User: I have a nanobody designed against excinuclease ABC subunit C from Cytophagales, possibly just one domain of it. How does it sit?

Target: MDTFTVYILYSPTIDKFYIGYTSNIEQRLHFHNDSDKNKIWTKRGQPWEVFFTIQGLHKSQALKIEKYIKRMKSKKHIQELPNNPKSVEELKVKFR

Starting nanobody: EVQLVESGGGLVQAGGSLRLSCVASGIGSRLYAVAWYRQPPGNERDWVATIRTYTTSYADSVKGRFTVSRDNAKNTLYLQMNSLEPEDTATYYCWDDIRQIWGQGTLVTVSS

Folding the sequences together gives this model.
Amino acid sequence: MDTFTVYILYSPTIDKFYIGYTSNIEQRLHFHNDSDKNKIWTKRGQPWEVFFTIQGLHKSQALKIEKYIKRMKSKKHIQELPNNPKSVEELKVKFR
Amino acid sequence: EVQLVESGGGLVQAGGSLRLSCVASGIGSRLYAVAWYRQPPGNERDWVATIRTYTTSYADSVKGRFTVSRDNAKNTLYLQMNSLEPEDTATYYCWDDIRQIWGQGTLVTVSS
């Protein structure tokens, strides 16, 4: 029984957020910070740190939530996620 | 398995200070993002501060008064709370975002 995580990373180097999903967040974080294996655009933002996660998701649910957050294109909205846990639970229900 | 245990809460006069601790126990885990939340009596849990690998961030209501830090050798996170006000009265919890676990909480009461 695999569960998926929507993760948000922050790069203080380029002041950008990265949104993705994975079934293994620790392995994925190592990938984003491995300078020898990383793609050029994410390499430019190294190092990346975990900003926020949304966990316990089905794969399709994670994809929908990832797309939703990406489409908002709002640093302010992303930055306020830790102060909005009720809104996070509402997203999980919405995209069940 | 990682567990989080908060301590350092108590009764303090307005204008005073407290330092809360959150001790992480359990095997071998890197801490990526750990946050402090607080739950005032009869209210929902509110975010207070997060310490990440490279940055820290704070709720507007505590900026300039609270400082989050960590001691990796002791697997301990701290919340230094200065200039306390009665509205800071709450149960304070730490949260490990990667492992999705809460501590049990520590009560802070700020009296006039």
């Amino acid at each position: 029984m695999d569960t998926f995580t929507v993760y948000i990373l922050y790069s203080p180097t380029i002041d950008k957020f990265y949104i993705g999903y994975t079934s293994n967040i620790e392995q994925r974080l190592h990938f984003h910070n491995d300078s020898d294996k990383n793609k050029i655009w994410t390499k430019r933002g190294q190092p990346w740190e975990v900003f926020f996660t949304i966990q316990g998701l089905h794969k399709s649910q994670a994809l929908k939530i990832e797309k939703y957050i990406k489409r908002m294109k709002s640093k302010k909205h992303i930055q306020e996620l830790p102060n909005n846990p009720k809104s996070v639970e509402e997203l999980k229900v919405k995209f069940r | 398995e990682v567990q989080l245990v908060e301590s350092g809460g108590g009764l303090v006069q307005a204008g005073g200070s407290l330092r809360l601790s959150c001790v992480a126990s359990g095997i071998g885990s890197r801490l990526y993002a750990v946050a402090w939340y607080r739950q005032p009596p009869g209210n929902e849990r509110d975010w207070v501060a997060t310490i990440r690998t490279y940055t820290t961030s704070y709720a507007d209501s505590v900026k300039g008064r609270f400082t989050v830090s960590r001691d990796n050798a002791k697997n301990t996170l701290y919340l230094q709370m200065n200039s306390l006000e009665p509205e800071d009265t709450a149960t304070y919890y730490c949260w490990d975002d990667i492992r999705q676990i809460w501590g049990q909480g520590t009560l802070v009461t700020v009296s006039s």

Advisor: All structures here are computer models, and the effects on binding are predicted from them rather than measured. Numbering is sequential along each chain, not by an antibody scheme.

The binder's CDR2 and CDR3 hydrogen-bond along a target strand running from Glu49 to Gln55. Its CDR1 residue Tyr32 rests against the target's Glu26, Leu29 and Val50, while framework residues Tyr37, Glu44 and Trp47 meet the target between Pro82 and Lys86.

User: What does the substitution T53S do?

Advisor: The binder's Thr53, in CDR2, only grazes the target's Glu49. The mutant is predicted to be severely damaging, with no reliable pose. So faint a contact does not explain that, though threonine's branched side chain may help shape the loop.

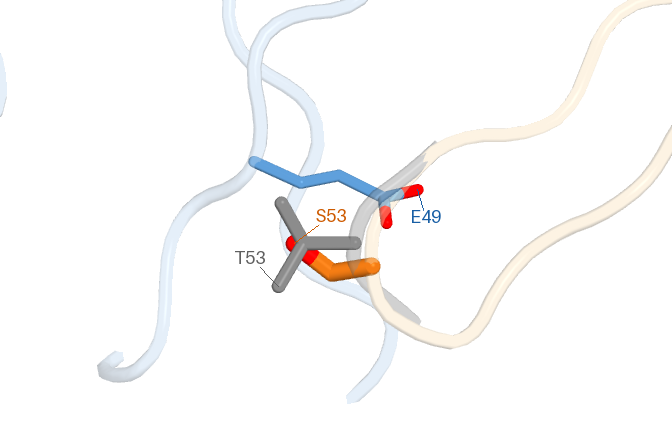
T53S near the target's Glu49, with the old side chain gray, the new one orange and target residues blue. The close-ups each come from a single predicted structure, whose polar contacts are dashed; the text goes by what most predictions agree on, which may be fewer bonds.

User: And Q100N?

Advisor: The binder's Gln100, in CDR3, lies against the target's Gln55. Shortening it is predicted to be clearly advantageous, and this becomes the parent sequence. Asn100 hardly reaches Gln55, but the binder's Glu44 and Trp95 gain packing on the target's Lys86 and Phe52, respectively. The smaller amide may let neighbouring parts settle closer.

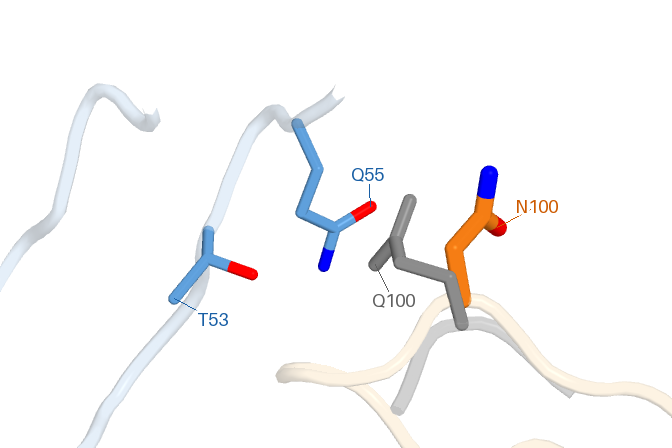
Q100N with the target's Thr53 and Gln55.

User: What about S29L+I98Y?

Advisor: In CDR1, Ser29 brushes the target's Glu26, and in CDR3, Ile98 packs against the target's Ile25 and Val50. Together the substitutions are predicted to be highly damaging. Leu29 finds no lasting contact, Tyr98 lies on the target's Ile25, Thr53 and Gln55, and the binder's Tyr32 and Ala33 lose some packing. Either change could be responsible.

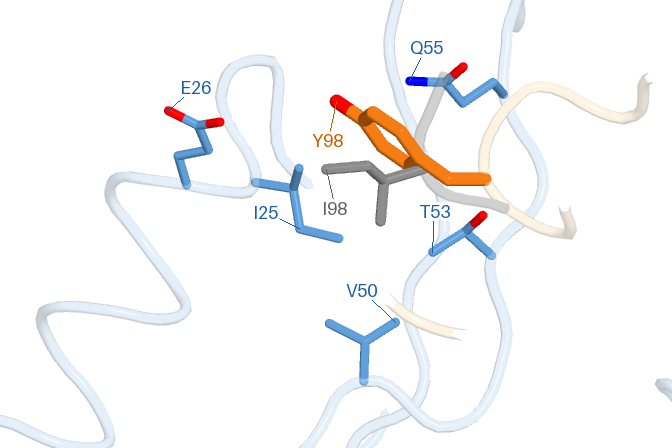
I98Y with the target's Ile25, Glu26, Val50, Thr53 and Gln55.

User: How does R52S fare?

Advisor: The binder's Arg52, in CDR2, lies along the target's Glu49 and Phe51 and hydrogen-bonds to the Phe51 backbone. Serine here is predicted to be severely damaging, and no dependable pose emerges. It is probably too short to supply either the packing or the bond.

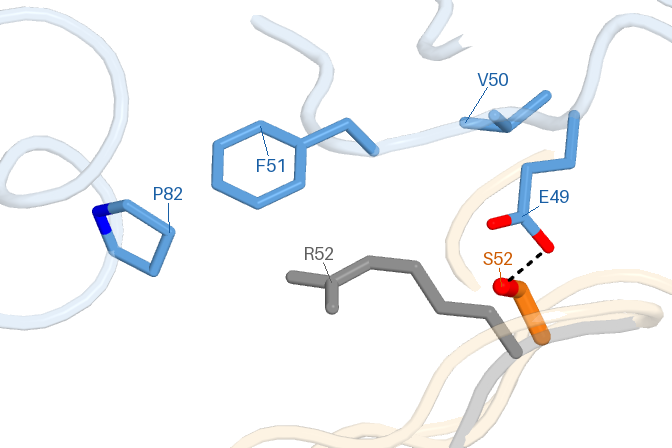
R52S with the target's Glu49, Val50, Phe51 and Pro82.

User: And R52M+D97N?

Advisor: Arg52 has those same contacts. Asp97, in CDR3, packs on the target's Phe52 and Thr53, bonds to Thr53, and reaches Gln55 through its own backbone. The prediction for this pair is strongly damaging. Met52 packs along the target's Glu49 to Phe51 without a hydrogen bond, while Asn97 bonds to the Phe51 backbone and keeps its own backbone links. The binder's Thr55 also loses its backbone bond to Glu49. A disturbed hold on the strand may be the cause, but the pair cannot assign blame.

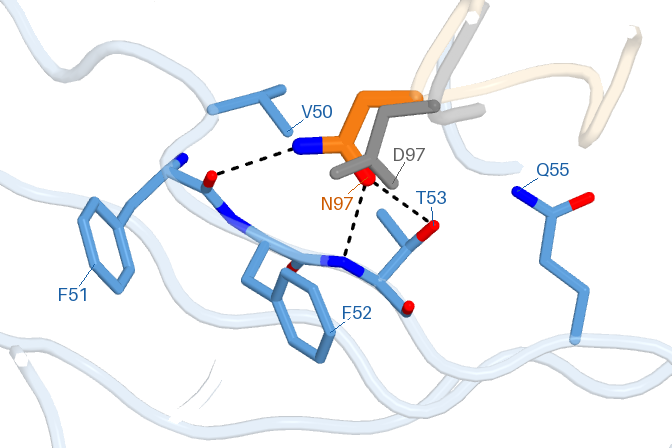
D97N with the target's Val50, Phe51, Phe52, Thr53 and Gln55.

User: What happens with D97N+I98Y?

Advisor: The binder's Asp97 bonds to the target's Thr53 and Gln55, and Ile98 touches the target's Ile25 and Val50. This combination is predicted to be plainly advantageous, so the parent sequence now carries D97N+I98Y+Q100N. Asn97 packs on the target's Phe52 and bonds to both backbone and side chain of its Thr53. Tyr98 spans the target's Ile25, Thr53 and Gln55, with a backbone bond to Gln55. The binder's Tyr32 shifts from Glu26 to Ile25, and Trp95 gains the target's Val88.

A neutral amide and a broad ring may suit this partly hydrophobic surface, though neither earns the credit alone. Their earlier setbacks may have come from the accompanying substitutions.

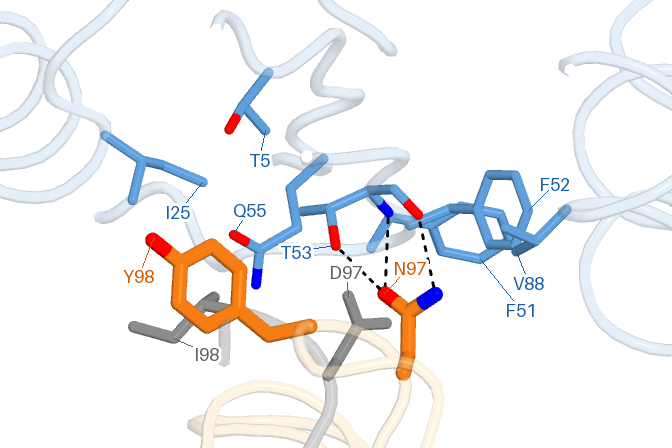
D97N+I98Y with target residues including Ile25, Phe52, Thr53 and Gln55.

User: What does N97I do?

Advisor: The binder's Asn97 rests on the target's Phe52 and bonds to its Thr53. Isoleucine is predicted to be very damaging. It still packs on Phe52, but the position's hydrogen bonds vanish, as does the one from the binder's Tyr37 to the target's Pro82. Packing alone seems insufficient here.

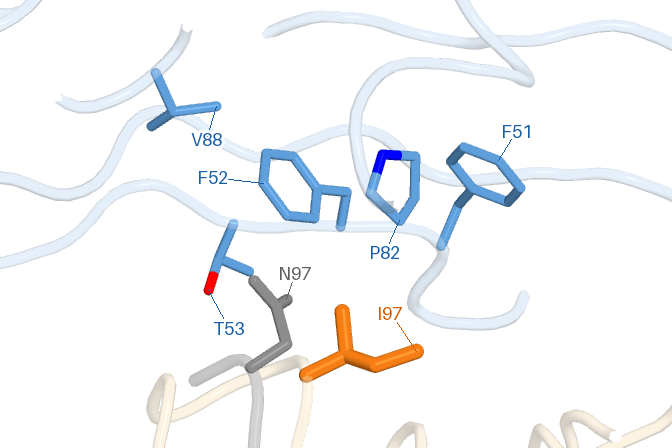
N97I with the target's Phe51, Phe52, Thr53, Pro82 and Val88.

User: And R30Q+W95R?

Advisor: Arg30, in CDR1, forms a salt bridge with the target's Glu26, and Trp95, in CDR3, packs on the target's Val88. Replacing both is predicted to be heavily damaging. Gln30 has no stable contact, and Arg95 bonds to the target's Pro82 backbone instead. Losing the charge pair, the aromatic packing or both could account for it.

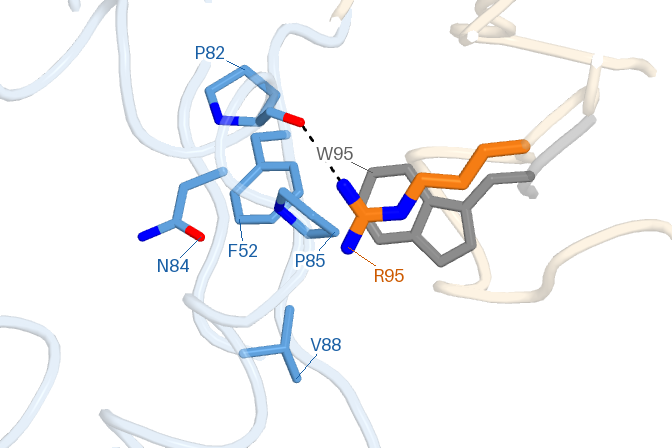
W95R with the target's Phe52, Pro82, Asn84, Pro85 and Val88.

User: How about R52K?

Advisor: The binder's Arg52 packs on the target's Glu49 and Phe51 and bonds to the latter's backbone. Lysine is predicted to be severely damaging, leaving no trustworthy pose. Positive charge is apparently not enough, and the reach and bonding geometry of arginine's flat guanidinium group may be what count.

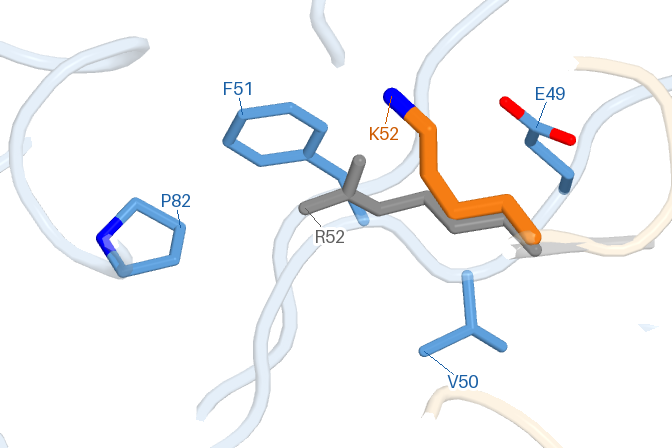
R52K with the target's Glu49, Val50, Phe51 and Pro82.

User: What about Y98L?

Advisor: The binder's Tyr98 covers the target's Ile25, Thr53 and Gln55. This mutant is predicted to be damaging, plainly but not drastically. Leu98 keeps the Ile25 contact and the backbone bond to Gln55, yet no longer packs on the strand. The binder's Trp95 and Asn100 also leave the target's Val88. The ring probably bridges helix and strand in a way leucine cannot.

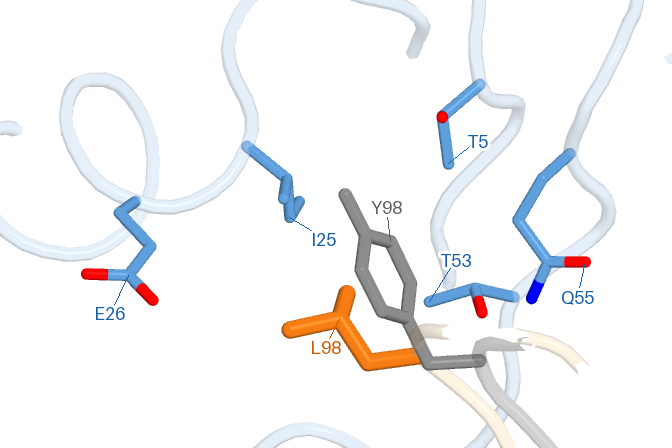
Y98L with the target's Thr5, Ile25, Glu26, Thr53 and Gln55.

User: And R52M by itself?

Advisor: The binder's Arg52 provides packing on the target's Glu49 and Phe51 plus the bond to the Phe51 backbone. On its own, methionine is predicted to be strongly damaging. It preserves the packing but cannot donate that bond. Taken with serine and lysine, this suggests the site needs both a long side chain and a precisely placed donor.

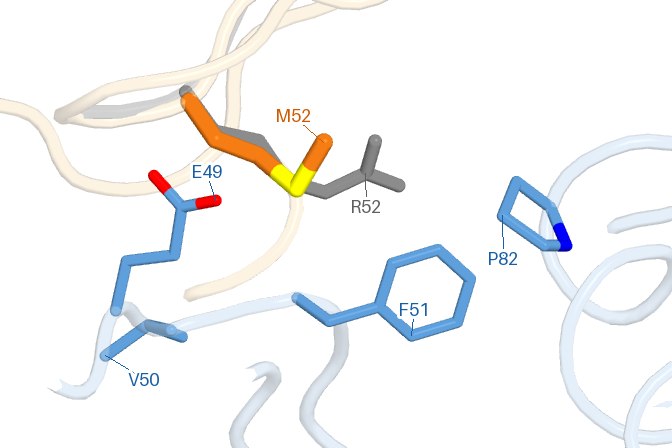
R52M with the target's Glu49, Val50, Phe51 and Pro82.

User: What does Y54R+S57D do?

Advisor: In CDR2, Tyr54 packs on the target's Pro47 and Glu49 and bonds to Glu49 through its own backbone, while Ser57 has no persistent contact. The pair is predicted to be tolerated, with essentially no change, and the parent sequence stays. Arg54 retains the Pro47 packing and the backbone bond, and Asp57 remains off the interface. The bond may matter more than the ring, unless the two effects cancel.

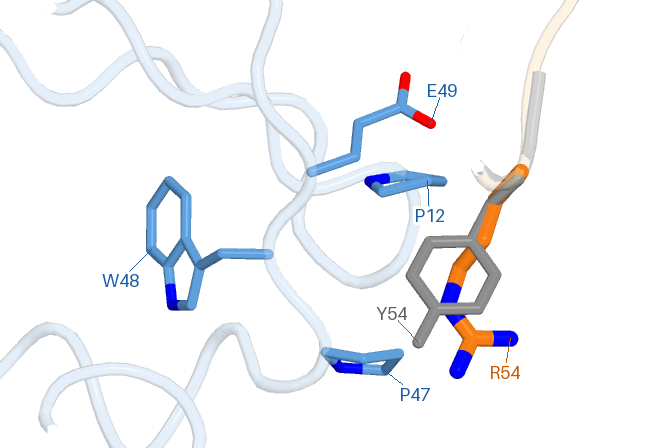
Y54R with the target's Pro12, Pro47, Trp48 and Glu49.

User: And N97Q?

Advisor: The binder's Asn97 bonds to the backbone and side chain of the target's Thr53, beside Phe52. Lengthening it is predicted to be highly damaging. Gln97 packs on the target's Phe52 and Pro82, but bonds to Thr53 only backbone to backbone. The extra methylene likely carries the amide past its partners.

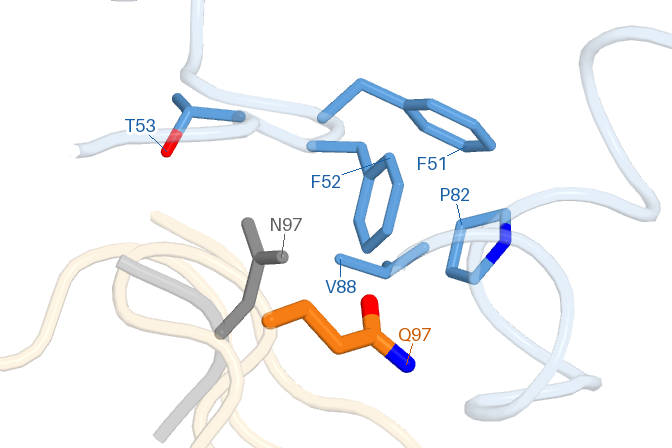
N97Q with the target's Phe51, Phe52, Thr53, Pro82 and Val88.

User: How does Y32V fare?

Advisor: The binder's Tyr32 sits against the target's Ile25 and Val50. Valine is predicted to be very damaging. It reaches only Val50, and the binder's Tyr98 loses its packing on the target's Thr53 and Gln55. The larger side chain may both fill this hydrophobic patch and support CDR3.

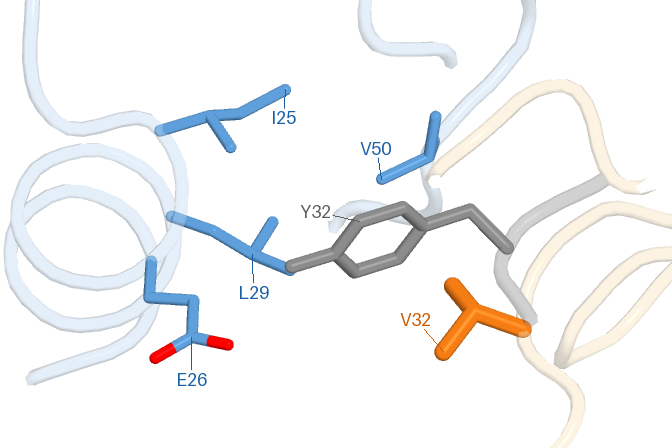
Y32V with the target's Ile25, Glu26, Leu29 and Val50.

User: What about N97E?

Advisor: The binder's Asn97 touches the target's Phe52 and hydrogen-bonds to its Thr53. With glutamate, the change is predicted to be severely damaging, and no credible pose forms. Aspartate fitted here in earlier designs, so charge alone is an unlikely cause. Excess length, as with glutamine, perhaps compounded by burying a charge, is more plausible.

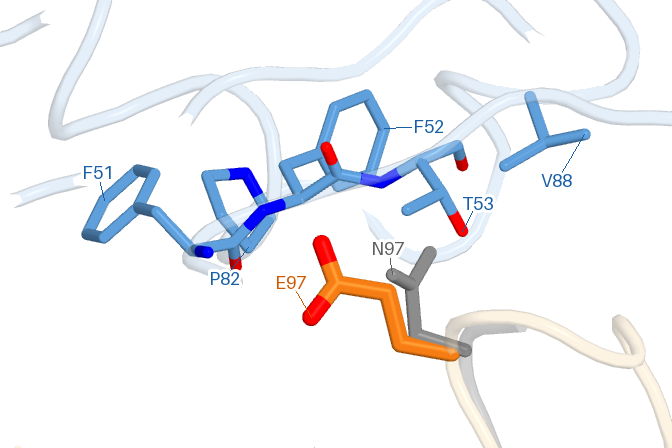
N97E with the target's Phe51, Phe52, Thr53, Pro82 and Val88.

User: And Y98S?

Advisor: The binder's Tyr98 lies across the target's Ile25, Thr53 and Gln55. The prediction is plainly damaging, though not extreme. Ser98 keeps the backbone bond to Gln55 but none of the packing. As with leucine, the surviving bond may limit the cost of losing the ring.

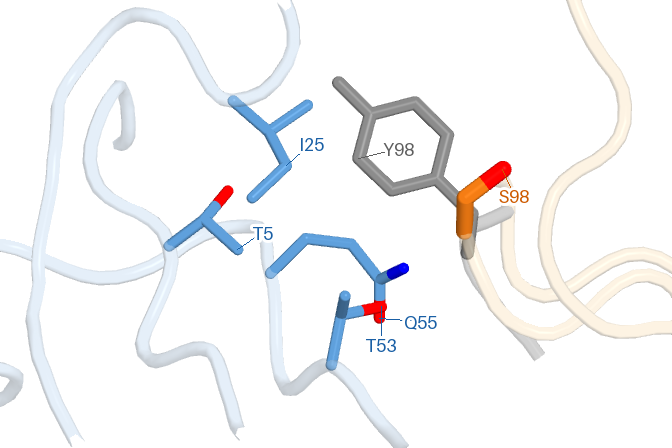
Y98S with the target's Thr5, Ile25, Thr53 and Gln55.

User: What does T55V do?

Advisor: The binder's Thr55, in CDR2, packs on the target's Tyr10, Pro12 and Glu49, bonding to Glu49 through both backbone and side chain. This substitution is predicted to be strongly damaging. The nanobody shifts its pose, leaving Val55 just skimming the target's Phe51. Valine has nearly threonine's shape, so the missing hydroxyl probably helped hold CDR2 in place.

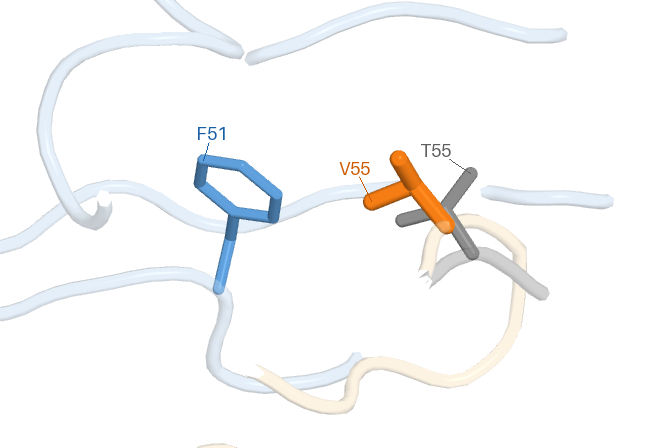
T55V with the target's Phe51.

User: And V34A+R52M?

Advisor: Val34, in CDR1, makes no regular target contact, while Arg52 packs on the target's Glu49 and Phe51 and bonds to the Phe51 backbone. The mutant is predicted to be heavily damaging. Ala34 stays clear of the target, and Met52 again packs without bonding. R52M alone is similarly costly, so the effect of V34A is unclear.

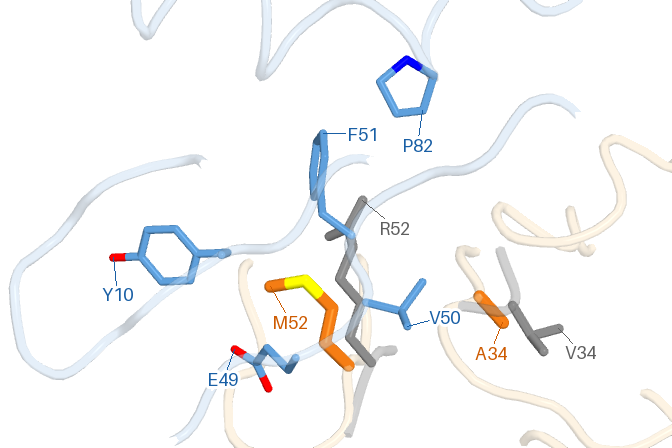
V34A+R52M with the target's Tyr10, Glu49, Val50, Phe51 and Pro82.

User: Which design comes out best, and what does this target want?

Advisor: The best carries D97N+I98Y+Q100N. Its modelled interface is confident, and it is predicted to bind far better than the start.

Final nanobody: EVQLVESGGGLVQAGGSLRLSCVASGIGSRLYAVAWYRQPPGNERDWVATIRTYTTSYADSVKGRFTVSRDNAKNTLYLQMNSLEPEDTATYYCWDNYRNIWGQGTLVTVSS

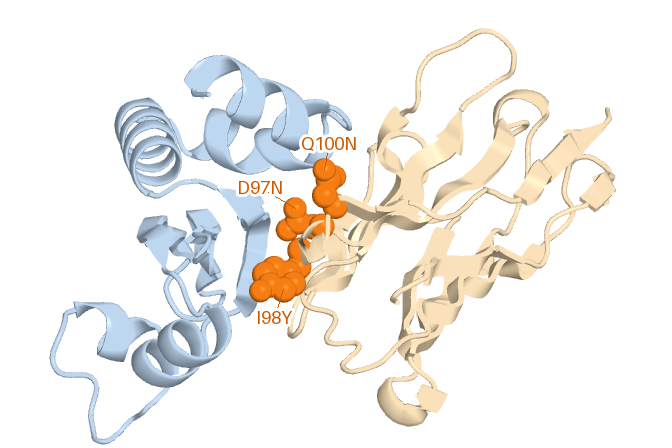
The whole final complex, with the target pale blue, the binder pale orange and side chains that differ from the start as orange spheres.

The predictions favor precise hydrogen bonding along the target's strand from Glu49 to Gln55. On the binder, that means arginine at 52 for the Phe51 backbone, threonine at 55 for Glu49, and a short polar side chain at 97, asparagine in the best design, for the target's Thr53. They also favor tyrosines at binder positions 32 and 98 to cover the target's Ile25 and the adjoining strand, threonine over serine at 53, and asparagine over glutamine at 100. The binder's Arg30 and Trp95 seem worth keeping, while 54 and 57 appear more forgiving, though each pair is only changed together.

The changes to avoid are shrinking those tyrosines, lengthening residue 97, and replacing the side chains that bond to the strand with hydrophobic ones. Even close relatives, such as lysine for Arg52 or valine for Thr55, are predicted to cost a great deal.